# Mutating a minibinder against a LAGLIDADG homing endonuclease

The target was a LAGLIDADG homing endonuclease from Floccifex, possibly just one domain of the protein.

Target sequence: MEFAQTKEILNDLLFQYNGNGDTKPGILKVTEAMGGCFYLTYQNEKGKQNIKIDPSQFTCKGTLAKYILNLVF

Starting design, a 90-residue minibinder: MTEKEREALREARRVIRRTRRLIRRVRRLIRRLERRGRNVSRERRAFEFRTRLFEEDATKGDLTDEYTVARLLFLYYMLIRVLRELEELQ

Backbone model:
């Protein structure tokens, strides 16, 4: 996926699934990383997690969203 | 429509039905806990926010788009977690 498209999707997911801090596990933070990647900070049953997202690993936004879904839940 | 779009639509309809049943169940549980004097204001806010986002995606989203289905699934699982938290308060 393009860097700009990936950024848009990650920020949309962050907005919808981090809310106002009243949500339990969800997406906590999205940070731009070197090399056109992102760091995704999320919380699941094991606690707070951090992972690198490389846009080149994803063919479309649906695939990216489902990958993140499986990380968080 | 393509076969991929038909599959997305079928999945979206399934998720929407399950989520609407879940919303009714969570709403009933919140009301029950409130009648018992439990403080569930945090869980109620999370529930109301997620329900609003769900209805927006379910009514206005393109249900043939796999991304819309993924967003609906996110909201379903967020609501499942609200339910589990409320069940721990019973």

The site on the target combined hydrophobic residues (I9, L13, A65, L69 and the loop residue F73) with polar and charged ones (D12, Q16, Y17, K24 and K61). The binder met it mainly with helix 3, helped by helix 2 and the loop between them. Every structure, and every rise or fall in binding, was predicted by computation and never checked experimentally.

## Round 1

R50->K, Y67->F and F74->M together sent computed binding sharply down from the starting design. Binder R50, on helix 2, had hydrogen-bonded to the backbone of target Q16. On helix 3, Y67 had packed against target I9, K61 and A65, and F74 against target L13, Y17, I68, L69 and F73. The variant had no reliable pose, and the loss could not be pinned on any one mutation.

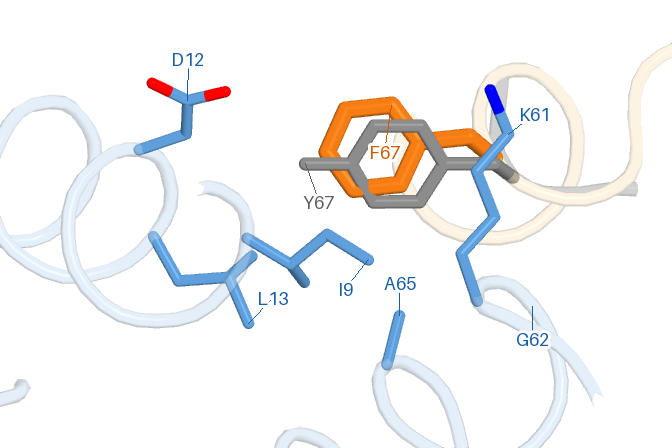
Y67->F, with the old side chain gray, the new one orange, and target residues including I9, K61 and A65 blue. Only one of the repeated predictions is pictured each time, with dashes for its possible hydrogen bonds; a bond that most other predictions lack is treated as absent in the text.

## Round 2

With Y67->A alone, computed binding went down. Alanine kept only a methyl group where the binder's ring had covered target I9, K61 and A65. No dependable pose emerged, but leaving that surface uncovered was a plausible cause.

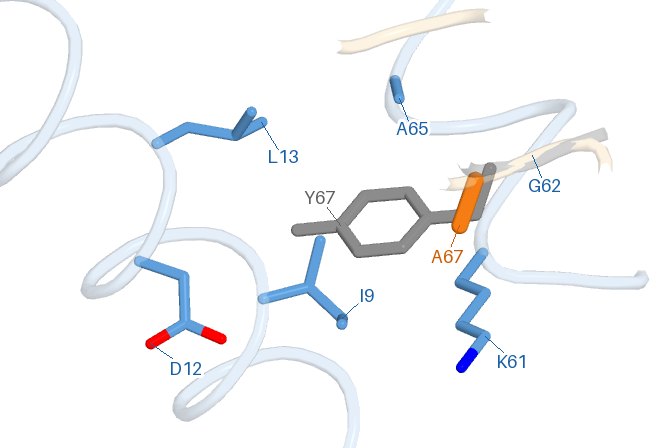
Y67->A laid onto the earlier design's pose, with target I9, K61 and A65.

## Round 3

Combining F74->V, Y77->Q and E85->D lowered computed binding. The binder gave up two helix 3 rings that had lain against target L69 and F73, and shortened the glutamate that had touched target K24. Lost hydrophobic contact may have mattered, though the pose was uncertain and the effects were inseparable.

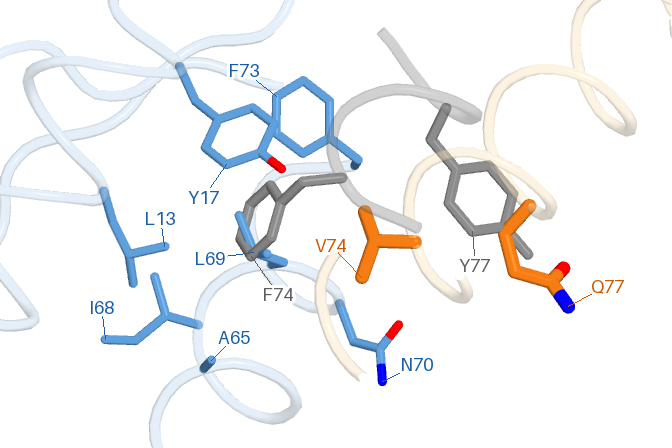
F74->V and Y77->Q, with target L13, Y17, L69 and F73.

## Round 4

Y67->I brought computed binding far down. Isoleucine offered hydrophobic bulk in place of the tyrosine beside target I9, K61 and A65, yet the complex could not be modelled convincingly. Together with the alanine result, this suggested that the position needed tyrosine's flat shape, reach or hydroxyl.

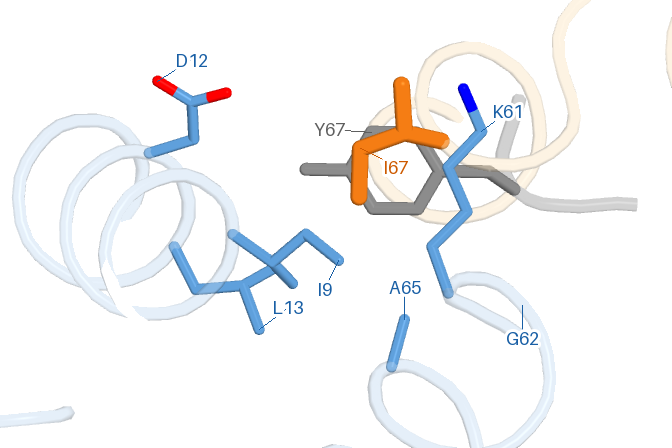
Y67->I, with target I9, D12, K61 and A65.

## Round 5

After A70->G, computed binding dropped steeply. The binder's alanine, on helix 3, had rested against target A65. Glycine removes that methyl group and also favors helices less. Either effect could have contributed, and there was no trustworthy pose to distinguish them.

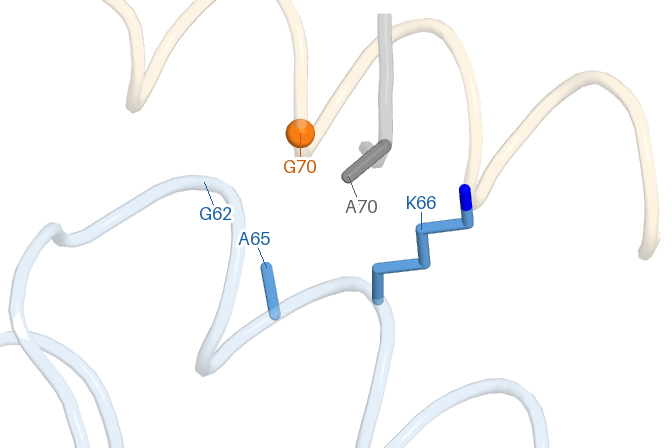
A70->G, with target G62, A65 and K66.

## Round 6

L75->A raised computed binding, making this the best design so far. The helix 3 leucine had touched target Y17, whereas alanine made no lasting contact. Binder R81 gained a hydrogen bond to the backbone of target K24 and left target P25, while binder E66 stopped packing on target K66. The smaller side chain may have let the helix settle more comfortably, though the contacts gave no clear explanation.

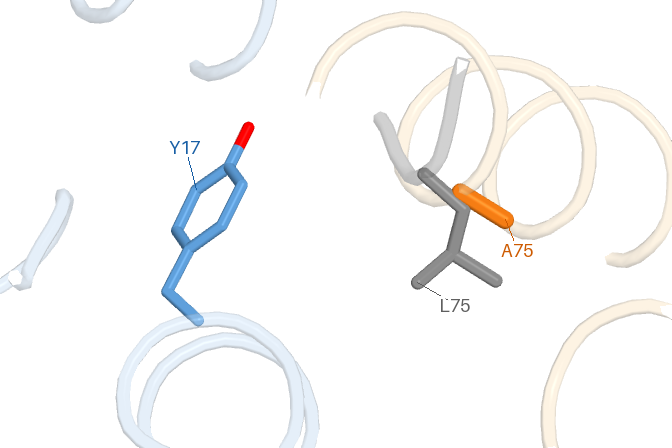
L75->A, with target Y17.

## Round 7

Y77->V, made on the A75 design, pushed computed binding down by a wide margin. The helix 3 tyrosine had reached target L69 and F73, but valine held no steady contact. Binder L73 also lost target L69, and binder R81 lost target K24 and F73. The large ring apparently supported this whole stretch of the interface.

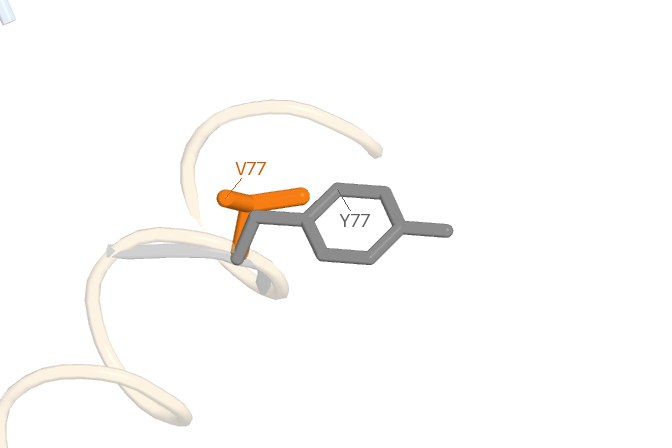
Y77->V, with the old binder laid onto the new pose and no target residue close enough to draw.

## Round 8

Computed binding stayed about level with F74->Y, and the mutation was not kept. The new ring retained target Y17, L69 and F73, exchanged L13 and I68 for Q16, and hydrogen-bonded to the Y17 backbone. Meanwhile binder Y77 lost target L69, and binder R81 lost its bond to target K24. The gains and losses seemed to cancel.

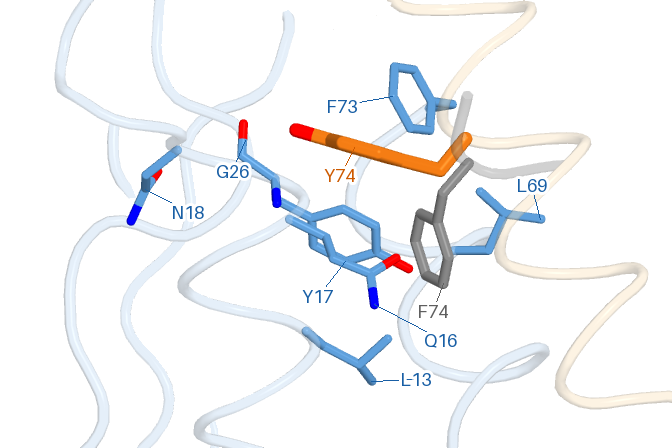
F74->Y, with target Q16, Y17, L69 and F73.

## Round 9

R50->W sent computed binding up and joined A75 in the best design so far. The helix 2 arginine had touched target Y17 and hydrogen-bonded to the backbone of target Q16 and Y17. Tryptophan instead packed against both Y17 and F73 of the target, aromatic surfaces that probably suited its broad ring.

The pose shifted as well. Binder F49, L53 and E66 gained target F73, Y17 and C60 respectively, while binder R42, L73 and F74 lost contacts with target D22, L69 and Y17.

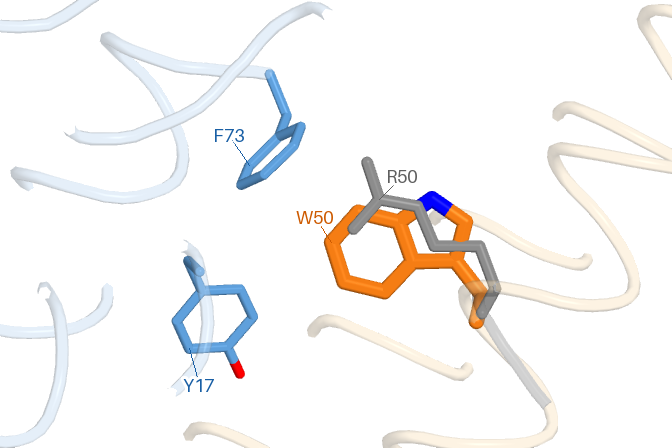
R50->W, with the old binder laid onto the new pose, beside target Y17 and F73.

## Round 10

With W50->I, D57->V and R71->M, computed binding fell heavily. On helix 2, isoleucine lost the tryptophan's hold on target Y17 and F73, and valine made no stable contact where aspartate had only grazed Y17. On helix 3, methionine stayed against target Q16 and Y17 but could not keep the salt bridge that R71 by now formed with target D12. The pose moved, and no single mutation could be blamed.

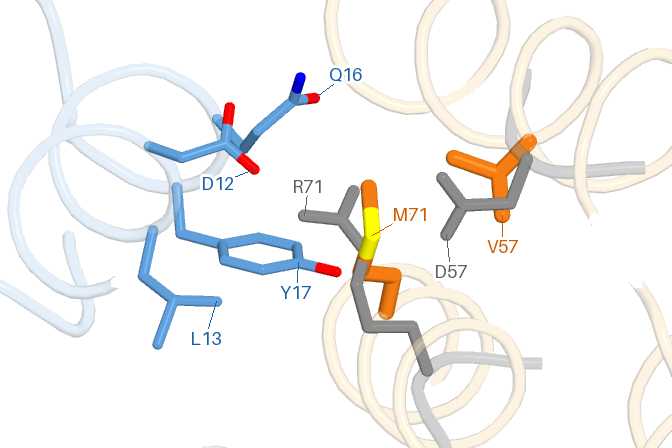
R71->M and D57->V, with target D12, Q16 and Y17.

## Round 11

R71->L on its own took computed binding far down. The binder's arginine had paired with target D12 and lain along Q16 and Y17. Leucine ended up against target G62, in a different pose altogether. This suggested that the long, positively charged side chain helped fix the binder's orientation.

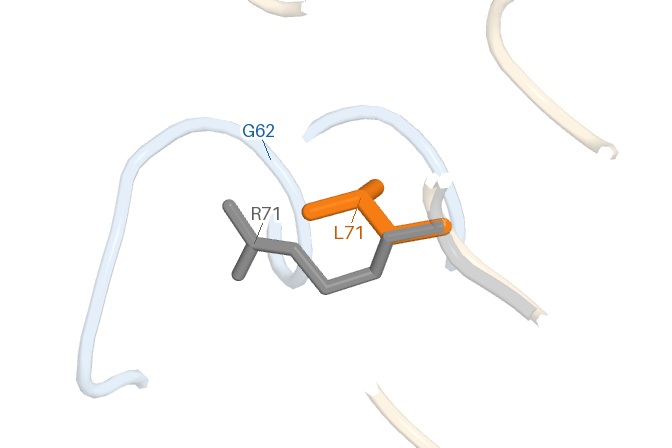
R71->L, with the old binder laid onto the new pose, beside target G62.

## Round 12

A large fall in computed binding followed R81->H. This helix 3 arginine had been hydrogen-bonding to the backbone of target F73, and the shorter histidine packed on target K24 and P25 instead. The pose shifted: binder E11 gained a salt bridge to target K66, but binder F49 and W50 lost target F73, and binder L53 lost target Y17. Arginine's reach probably helped hold helix 2 against those rings.

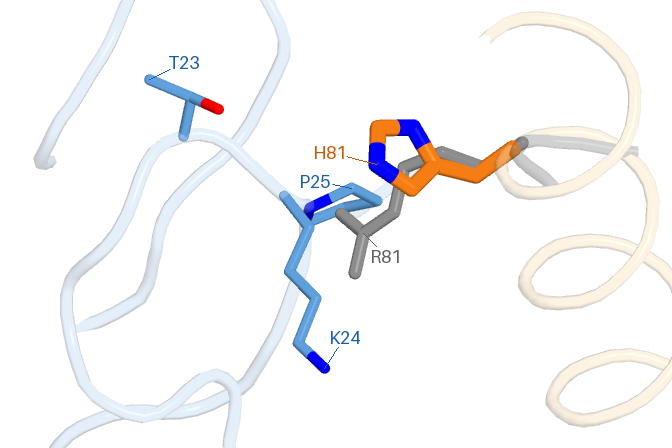
R81->H, with the old binder laid onto the new pose, beside target T23, K24 and P25.

## Round 13

E66->D left computed binding essentially unchanged and was not carried forward. Early in helix 3, the binder's glutamate had packed on target C60 and K61 and hydrogen-bonded to the backbone of K61 and G62. Aspartate kept only the G62 bond, which hinted that a shorter acid could supply what mattered here.

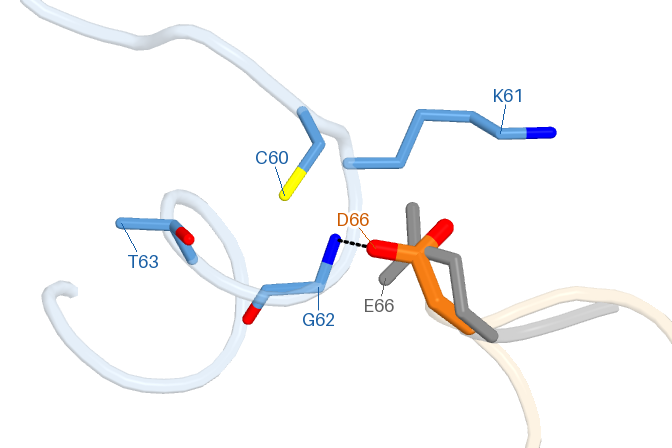
E66->D, with target C60, K61 and G62.

## Round 14

R71->Q drove computed binding steeply down. Glutamine can form hydrogen bonds, but it lacks the charge that had paired the binder's arginine with target D12, and has less length to lay along Q16 and Y17. No reliable pose was found. As with leucine, a neutral replacement appeared insufficient.

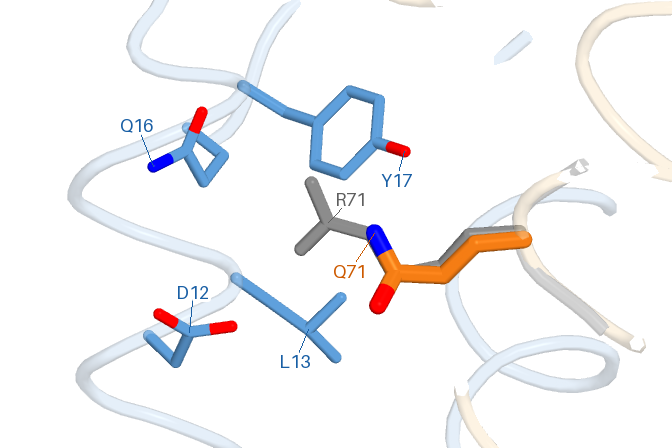
R71->Q laid onto the earlier design's pose, with target D12, Q16 and Y17.

## Round 15

When F49->H, R71->M and F74->L were combined, computed binding went far down. Binder F49 had touched target F73, binder F74 had covered target L69, N70 and F73, and binder R71 had paired with target D12. The pose was unresolved. Losing the arginine might have been enough, but the other mutations could also have contributed.

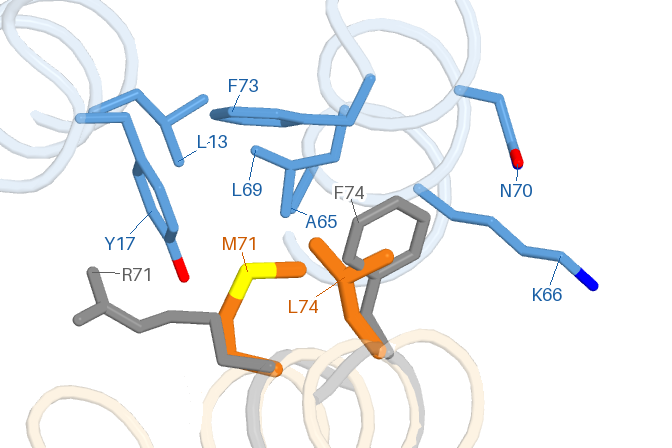
F74->L and R71->M laid onto the earlier design's pose, with target Y17, L69, N70 and F73.

## Round 16

E66->D, R71->Y and M78->N together cut computed binding severely, leaving no credible pose. The aspartate had been tolerated alone, so suspicion fell on the others. Tyrosine could not form the salt bridge to target D12, and polar asparagine replaced a helix 3 methionine that had packed on target F73. Their shares were unknown.

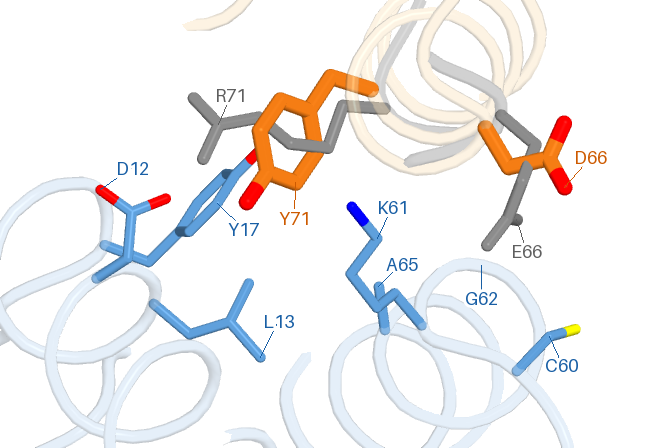
R71->Y and E66->D laid onto the earlier design's pose, with target D12, Y17, K61 and G62.

## Round 17

With D65->P, computed binding sank a long way. This aspartate, in the binder's loop before helix 3, had formed a salt bridge with target K61. Proline removes the charge and restricts the backbone. Either could explain the result, since the variant's placement was too uncertain to inspect.

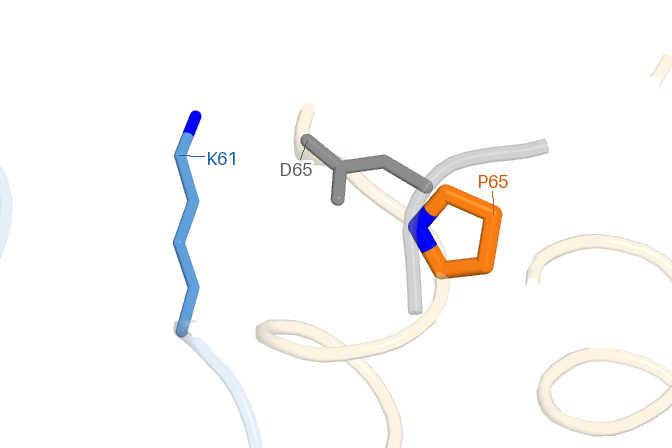
D65->P, with target K61.

## Round 18

W50->F, E66->D and F74->H together moved computed binding up, and all three entered the best design so far. Binder F50 kept target F73 but gave up Y17, while binder F49 moved from target F73 to Y17. Binder D66 packed on target C60 and G62 and kept the G62 backbone bond. Binder H74 held target L69 and F73 but no longer touched N70.

The helix 2 rings thus divided the target's two aromatic residues between them. This round alone could not show which mutation produced the gain.

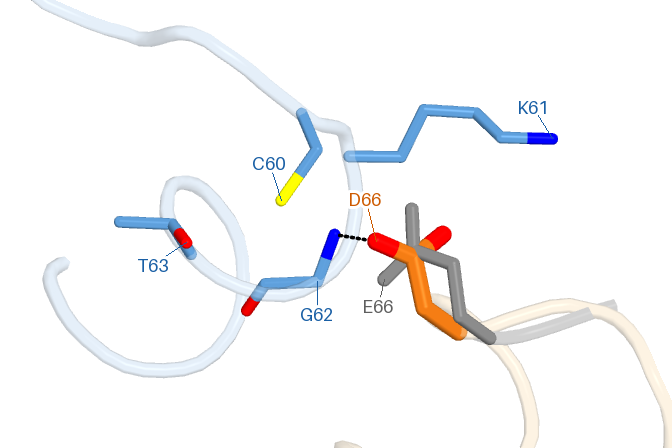
E66->D, with target C60, K61 and G62.

## Round 19

Reversing one of those mutations, H74->F, sent computed binding sharply down. Phenylalanine added target L13, Y17 and I68 to the histidine's L69 and F73, but the pose shifted. Although binder E11 and R42 gained target K66 and D22, binder F49 lost target Y17, F50 lost target F73, and D66 lost target C60.

Histidine therefore mattered in this background. The more hydrophobic ring may have drawn the binder into a position that suited its other contacts less well.

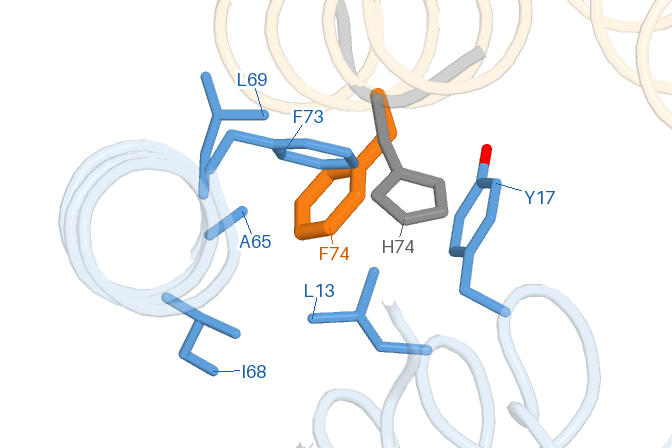
H74->F, with the old binder laid onto the new pose, beside target L13, Y17, I68, L69 and F73.

## The final design

The round 18 design was the best overall, differing from the start by R50->F, E66->D, F74->H and L75->A. Its computed binding was far above that of the starting design, and its interface was predicted with confidence.

Final sequence: MTEKEREALREARRVIRRTRRLIRRVRRLIRRLERRGRNVSRERRAFEFFTRLFEEDATKGDLTDDYTVARLLHAYYMLIRVLRELEELQ

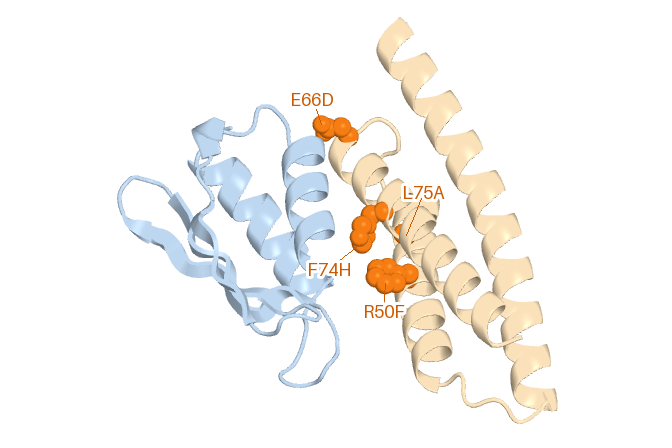
The final complex, with the target pale blue, the binder pale orange, and side chains that differ from the start as orange spheres.

## What this target wants from a binder

The predictions favored a polar anchor around target D12. Binder R71 formed a salt bridge with it and also hydrogen-bonded to target Y17. Binder Y67 hydrogen-bonded to D12 while covering target I9, L13, K61 and A65. Near the target's C60 to G62 stretch, the models favored acids and a small helical residue: binder D65 for the K61 charge, aspartate or glutamate at 66 for the G62 backbone, and alanine at 70.

Target Y17 and F73 were best met by rings and hydrophobic side chains. Binder F49 and L53 covered Y17, while an aromatic residue at 50, together with M78, covered F73, and R81 reached the F73 backbone. Alongside F50 and D66, histidine was preferred to phenylalanine at binder position 74. Alanine was preferred to leucine at 75, and tyrosine to valine at 77, although Y77 was not among the final contacts.

The predictions argued against neutral residues at binder position 71, aliphatic ones at 67, glycine at 70, proline at 65 and histidine at 81. They also warned against enlarging one residue's footprint at the expense of the overall pose, since a side chain could touch more of the target while computed binding went down.